Designing a nanobody against a Brevibacillus DUF192 domain-containing protein

Target sequence: MKIWNATKNRMIAQQAKCADTSVTRMLGLLGRSTLPEGQALIINPCKAVHTWFMRFSIDCLFVDQHGEIVHLMEELQPWRYTPFIKRAAYVIELPAHTIRNTQTEIGDRLEITS

Starting nanobody: QVQLVESGGGLVQAGGSLRLSCAASGFISGIIIMRWYRQAPGKEREWVAAIRVRSGSTYYADSVKGRFTISRDNAKNTVYLQMNSLKPEDTAVYYCNVLTRETEYDTDTYWGQGTQVTVSA

This is the structural model for those sequences.
Amino acid sequence: MKIWNATKNRMIAQQAKCADTSVTRMLGLLGRSTLPEGQALIINPCKAVHTWFMRFSIDCLFVDQHGEIVHLMEELQPWRYTPFIKRAAYVIELPAHTIRNTQTEIGDRLEITS
Amino acid sequence: QVQLVESGGGLVQAGGSLRLSCAASGFISGIIIMRWYRQAPGKEREWVAAIRVRSGSTYYADSVKGRFTISRDNAKNTVYLQMNSLKPEDTAVYYCNVLTRETEYDTDTYWGQGTQVTVSA
């Protein structure tokens, strides 16, 4: 799957995977030493995430059912958690600095394609 | 709570121009983005243009880029859409929309009732 920022006309991820089962959502990125540039994990459904036991920082996008970014967090460090984001339908976990490098902002519209 | 009132729609021949207005009232201090959407008969509502309140940055859908200009009057909390070189494909109900920051973690959106734009061949 690919993730496109339609508002900024920028590619967010070229190789996104979806975690849509109870087990895959729970595991997330655990056990990994990195998340390579161009990769992403879509956690669906999801309104909050944590980085307990993670080994690296990530960027997070909180996205509503229409593909609008309703909240974002840059460089979420290991051993943290996010608040519950009421409007979020799913979360996209990205390599650190992806938000800055793509100039992605709250209110941008995402498109996810195969 | 934000109230939005659009105006300026109408009937125009292809190649013509219209200027839409959207006046915002109520909780306007929380508005971070003002936007235009449109919905043609039988189609899904589509995003057209956006302006960020603080930076003034503007963004456009590819279908209108170069022909439409979004602008804002900061003093009156009014957003405009200048539509030039209109085509029959631009025929739609045009909706004003705003994104507000309610809290550090919560946002909301508000919609106007829309204004009809009809472009005849």

The site spans target strands and loops. In the nanobody's first binding loop, CDR1, I33 rests on target G107 and R35 pairs with target E68. CDR2 meets target T7, K8, E105, I106 and D108, while CDR3 covers target H71, P83 and I85. Structures and outcomes alike are computed, with no experiment behind any verdict.

Numbering is sequential along each chain, and residues are the nanobody's unless marked as the target's. Each candidate is compared with the parent sequence, the best design so far, which changes only where stated.

Candidate 1. Problem: D106 grazes target K86. Does D106E do anything to binding? Solution: Not really, it is predicted to be neutral. Glutamate finds no lasting contact, so the longer acid seems to add nothing.

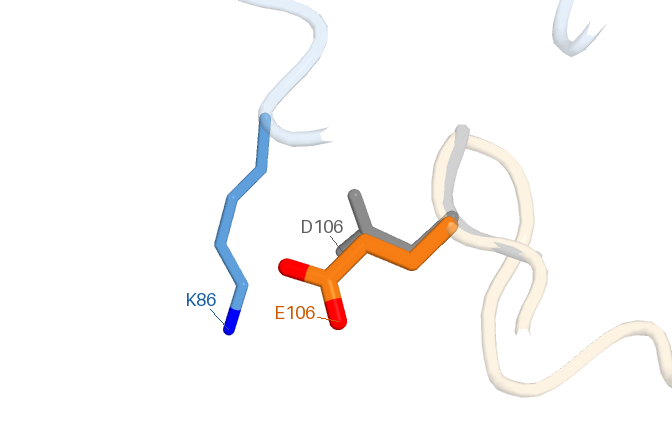
D106E beside target K86, with the old side chain gray, the new one orange and target residues blue. The close-ups each come from a single predicted structure, whose polar contacts are dashed; the text goes by what most predictions agree on, which may be fewer bonds.

Candidate 2. Problem: T107 lightly touches target V70, R87 and I106. Is T107M harmful or helpful? Solution: Harmful, the prediction says. No reliable bound structure emerges, so we can only suspect that methionine is too long here.

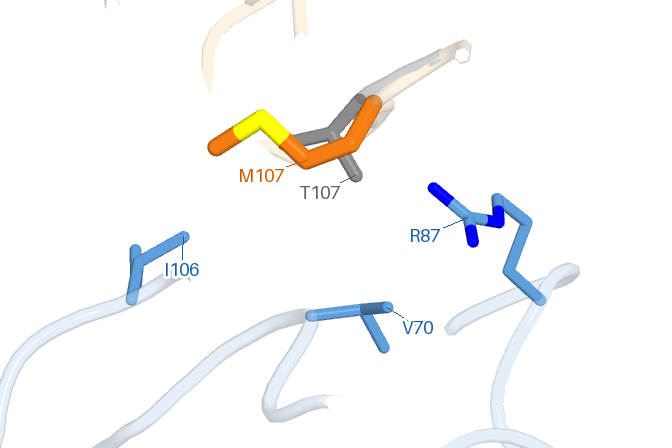
T107M with target V70, R87 and I106.

Candidate 3. Problem: R101 brushes target H71 and I106, and Y105 lies against target H71, P83 and I85. Is R101I+Y105N enhancing, neutral or detrimental? Solution: Detrimental to predicted affinity. I101 has no stable contact, and N105 only skims the tyrosine's former partners. A small polar amide probably suits this largely nonpolar patch poorly, though either mutation could be responsible.

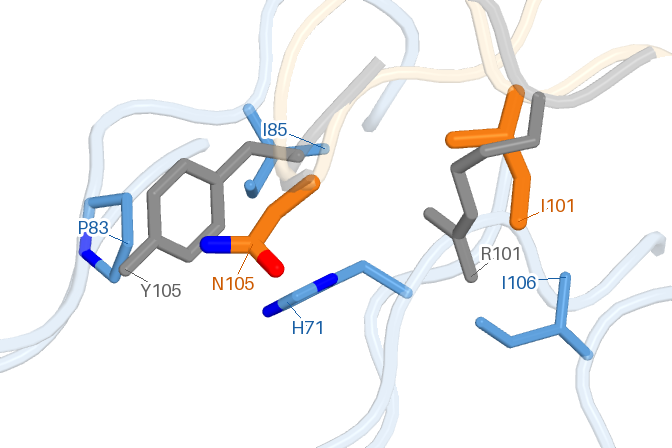
R101I+Y105N with target H71, P83, I85 and I106.

Candidate 4. Problem: R52 forms salt bridges with target E105 and D108 and hydrogen-bonds to the target I106 backbone, while Y105 covers target H71, P83 and I85. Should we worry about R52Y+Y105P? Solution: No, modelled binding stays about the same. Y52 rests on target E105 and hydrogen-bonds to target D108, and P105 retains target P83 and I85. Both may be tolerated, or their effects may cancel.

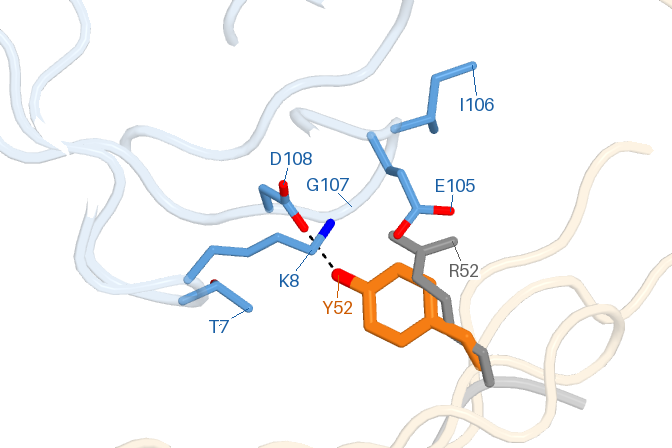
R52Y with target T7, K8, E105 and D108.

Candidate 5. Problem: Y105 sits on target H71, P83 and I85, while T107 just reaches target V70, R87 and I106. Does Y105V+T107V lose affinity? Solution: No, it gains predicted affinity and becomes the parent sequence. V105 keeps the tyrosine's partners, V107 settles against target V70, and D106 gains a hydrogen bond to the target K86 backbone. Valine resembles threonine with a methyl replacing the hydroxyl, which plausibly suits a nonpolar neighbour, but neither mutation is tested alone.

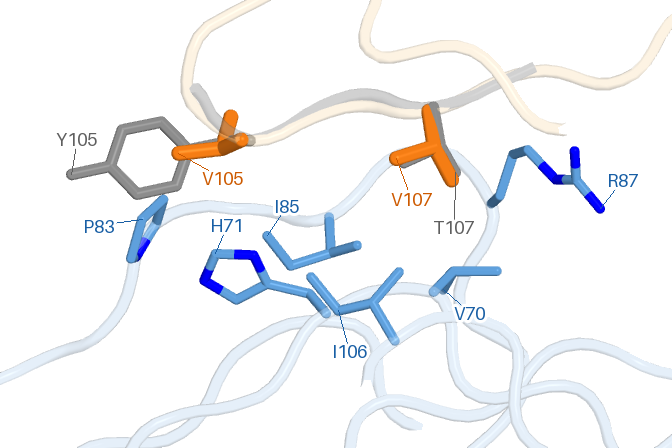
Y105V+T107V with target V70, H71, P83 and I85.

Candidate 6. Problem: I28, in CDR1, has no persistent target contact. Does I28T affect binding at all? Solution: Not really, the computed effect is neutral. Threonine finds no partner either, suggesting that this position lies outside the interface.

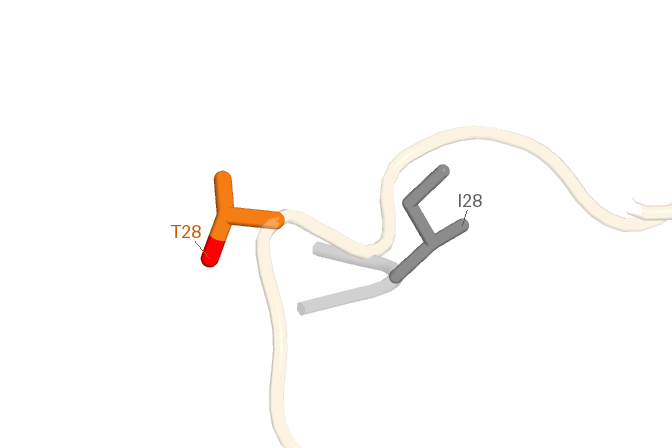
I28T, with no target residue near enough to draw.

Candidate 7. Problem: D106 now hydrogen-bonds to the target K86 backbone. Is D106G harmful or helpful? Solution: Harmful, as modelled. That bond disappears, although the V107 backbone gains one to target R87. Losing the side chain may both unfasten CDR3 and make it more flexible.

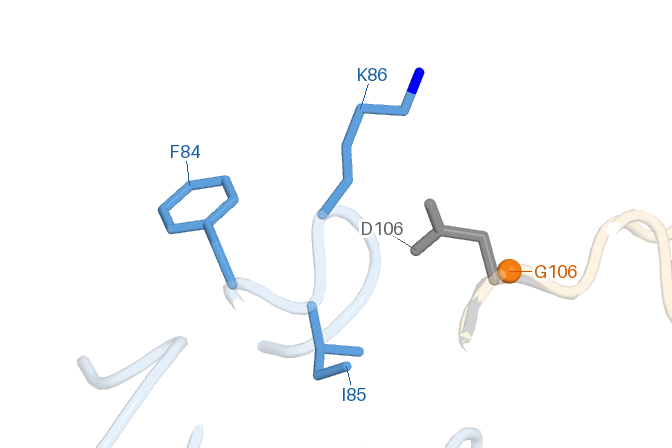
D106G with target F84, I85 and K86.

Candidate 8. Problem: In CDR3, L99 presses against target I106, which R101 grazes. How should we classify L99I+R101G: enhancing, neutral or detrimental? Solution: Strongly detrimental in the prediction. There is no dependable structure to inspect. Isoleucine's different branching might spoil the packing, or glycine might loosen the loop.

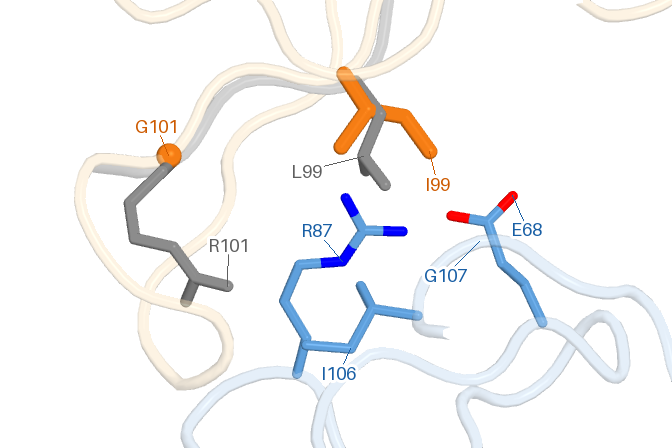
L99I+R101G laid onto the parent's pose, with target E68, R87, I106 and G107.

Candidate 9. Problem: V105 contacts target H71, P83 and I85, and V107 contacts target V70. Should we worry about V105E+V107T? Solution: Yes, binding is predicted to worsen greatly. The glutamate still meets target P83 and I85, and T107 hydrogen-bonds to target R87. However, D106 loses its bond to target K86, and nanobody D108 its salt bridge with target R87. Polar groups probably substitute poorly for the valines' nonpolar packing.

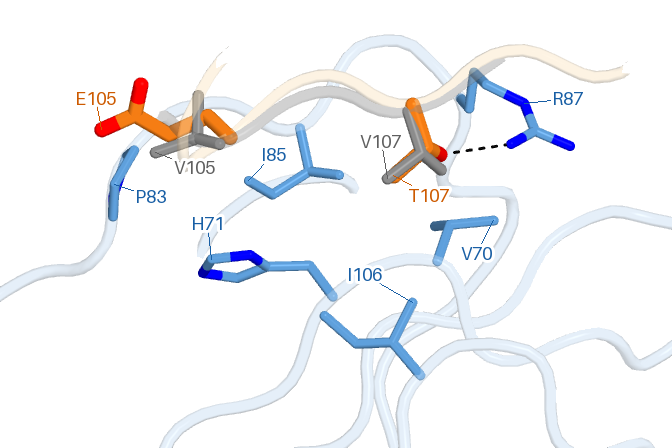
V105E+V107T with target V70, P83, I85 and R87.

Candidate 10. Problem: I33 rests on target G107, and V107 on target V70. Does I33L+V107Q lose affinity? Solution: Yes, predicted affinity falls sharply. The nanobody cannot be placed with confidence. Glutamine may be too long and polar, but leucine could share the blame.

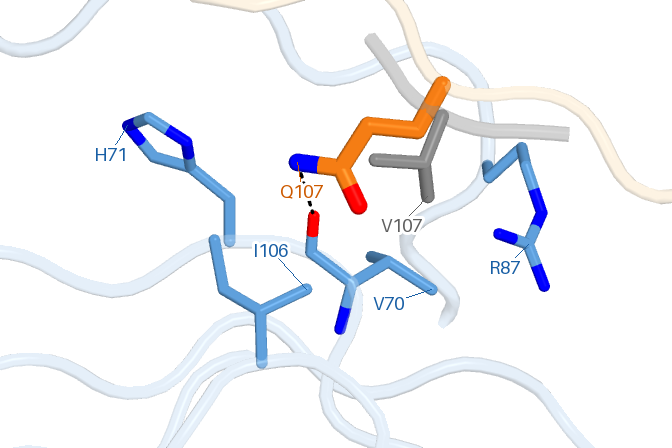
V107Q with target V70, H71, R87 and I106.

Candidate 11. Problem: R35 makes a salt bridge with target E68. Does R35Y do anything to binding? Solution: Yes, it greatly weakens predicted binding. The bound arrangement is uncertain, but uncharged tyrosine cannot replace the salt bridge, which is the likely cost.

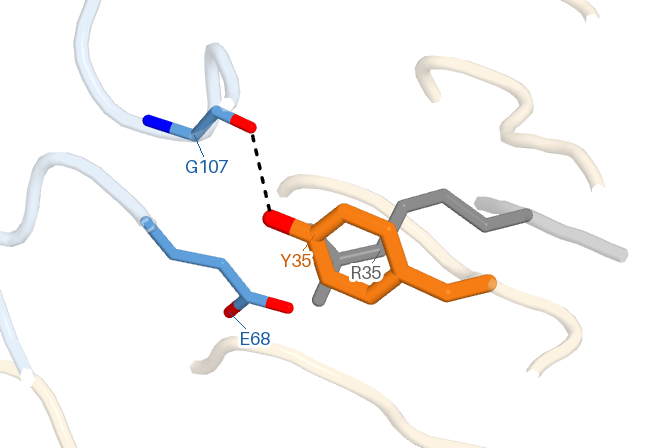
R35Y with target E68 and G107.

Candidate 12. Problem: V107 leans on target V70. Is V107D harmful or helpful? Solution: Very harmful, by computation. No trustworthy complex results. Aspartate would presumably have to shed water to sit against a nonpolar neighbour, which is costly for a charge.

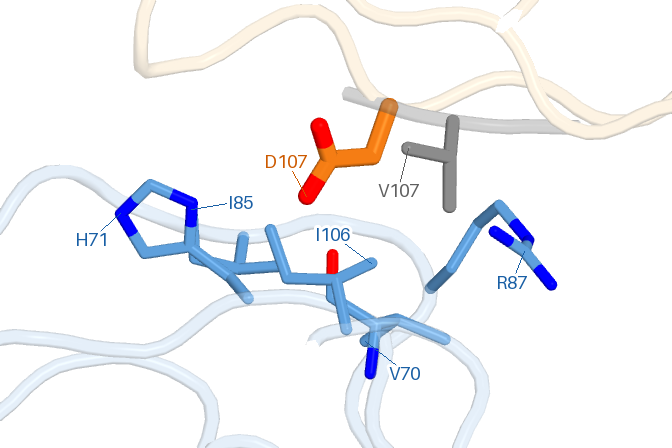
V107D with target V70, H71, I85, R87 and I106.

Candidate 13. Problem: I33 touches target G107, and Y59, in CDR2, lies across target T7 and K8. Is I33V+Y59N enhancing, neutral or detrimental? Solution: Enhancing, as predicted, and this becomes the parent sequence. V33 has no lasting contact, and N59 keeps target T7. R35 gains a hydrogen bond to the target G107 backbone, framework W47 meets target T7, and R52 recovers a salt bridge with target D108 lost in candidate 5. Nanobody D108 loses its bridge to target R87. The smaller side chains may together let their neighbours approach the target.

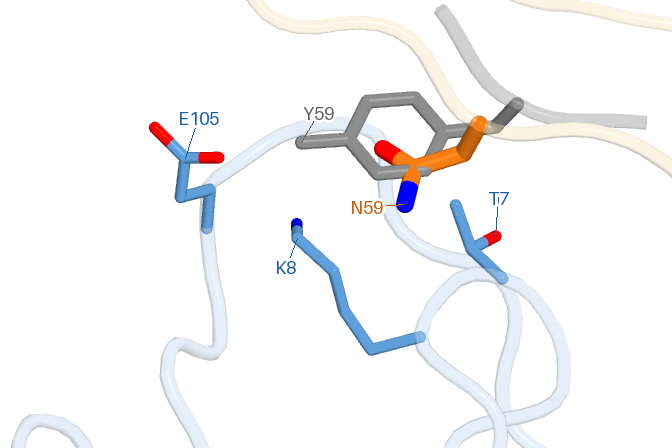
Y59N with target T7, K8 and E105.

Candidate 14. Problem: V107 still sits against target V70. Should V107W worry us? Solution: Yes, binding is expected to be far worse. No reliable placement emerges. Tryptophan is hydrophobic but probably too bulky here.

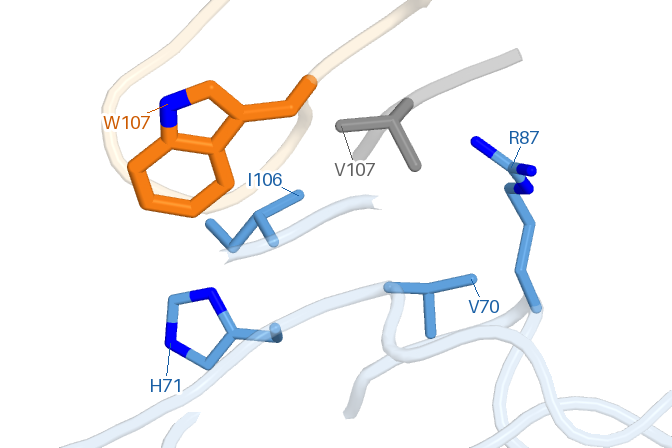
V107W with target V70, H71, R87 and I106.

Candidate 15. Problem: R52 pairs with target E105 and D108, bonds to the target I106 backbone and lies near positive target K8, while S57 has no stable partner. Does R52W+S57R lose affinity? Solution: Yes, much predicted affinity is lost. W52 lies on target T7 and E105 and keeps the backbone bond, while R57 touches target K8 and hydrogen-bonds to target Q103. Position 52's salt bridges vanish, R35 loses target G107, and W47 loses target T7. Added bulk, or the new charge against target K8, may displace the nanobody.

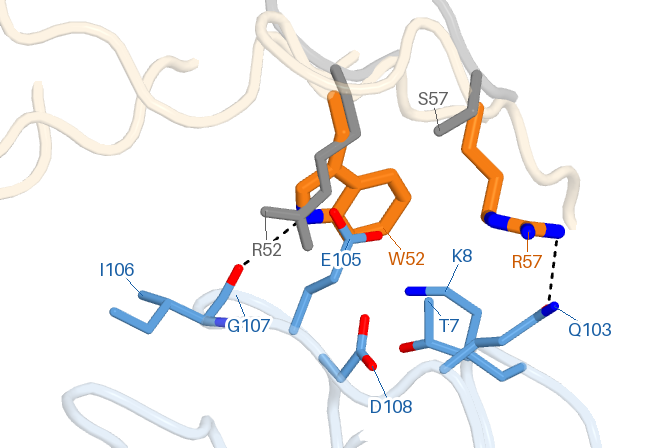
R52W+S57R with target T7, K8, Q103, E105 and I106.

Candidate 16. Problem: R101 skims target I106, and V105 rests on target H71 and P83. Does R101T+V105R change binding at all? Solution: Yes, modelled binding weakens severely. With no credible structure, contacts cannot explain it. A long, charged side chain at 105 may be unsuitable, or R101 may matter more than its light contact suggests.

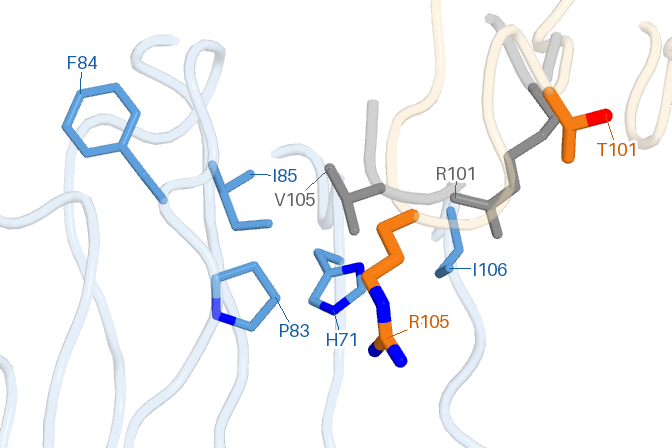
R101T+V105R with target H71, P83, I85 and I106.

Candidate 17. Problem: R52 engages target E105, D108 and the target I106 backbone, close to target K8. Is R52Y alone harmful or helpful? Solution: Helpful, the prediction says, and it is kept. Y52 lies against target T7 and E105 and hydrogen-bonds to the side chain and backbone of target D108. S55 gains a hydrogen bond to target E105, and V107 now meets target R87. Tyrosine probably preserves polar bonding while removing repulsion from target K8. In candidate 4, Y105P or the different parent may have masked this benefit.

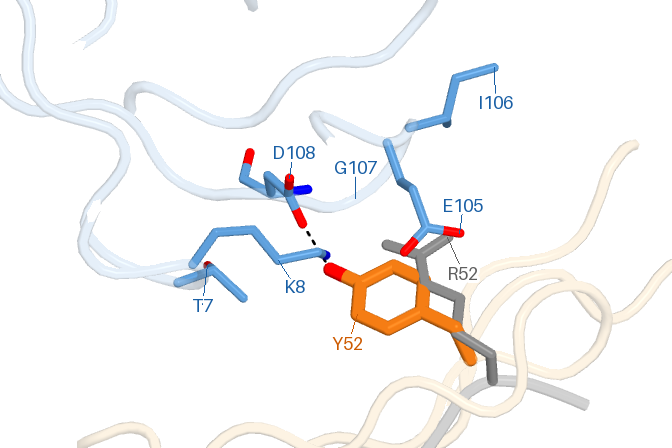
R52Y with target T7, K8, E105 and D108.

The best design is candidate 17, carrying I33V+R52Y+Y59N+Y105V+T107V. Its interface is confidently modelled, and it is predicted to bind far better than the start.

Final sequence: QVQLVESGGGLVQAGGSLRLSCAASGFISGIIVMRWYRQAPGKEREWVAAIYVRSGSTNYADSVKGRFTISRDNAKNTVYLQMNSLKPEDTAVYYCNVLTRETEVDVDTYWGQGTQVTVSA

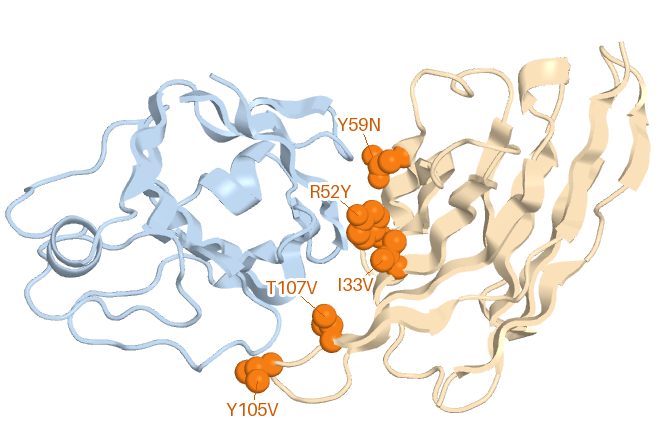
The final complex, with the target pale blue, the nanobody pale orange and side chains that differ from the start as orange spheres.

What does this target want? In CDR3, the predictions favor compact nonpolar side chains: V105 on target H71, P83 and I85, V107 on target V70 and R87, and L99 on target I106. Elsewhere they favor positive R35 opposite target E68, and at 52 an uncharged ring that can hydrogen-bond to target D108. The smaller V33 and N59 are favored as a pair, with W47 and N59 meeting target T7, while S55 and T109 hydrogen-bond to target E105 and R87 respectively.

The predictions argue against long, bulky or charged residues at 107, glycine at 106 and tyrosine at 35. Polar or charged residues at 105, replacements of R101, and W52 with R57 also look best avoided, though that evidence comes only from paired mutations.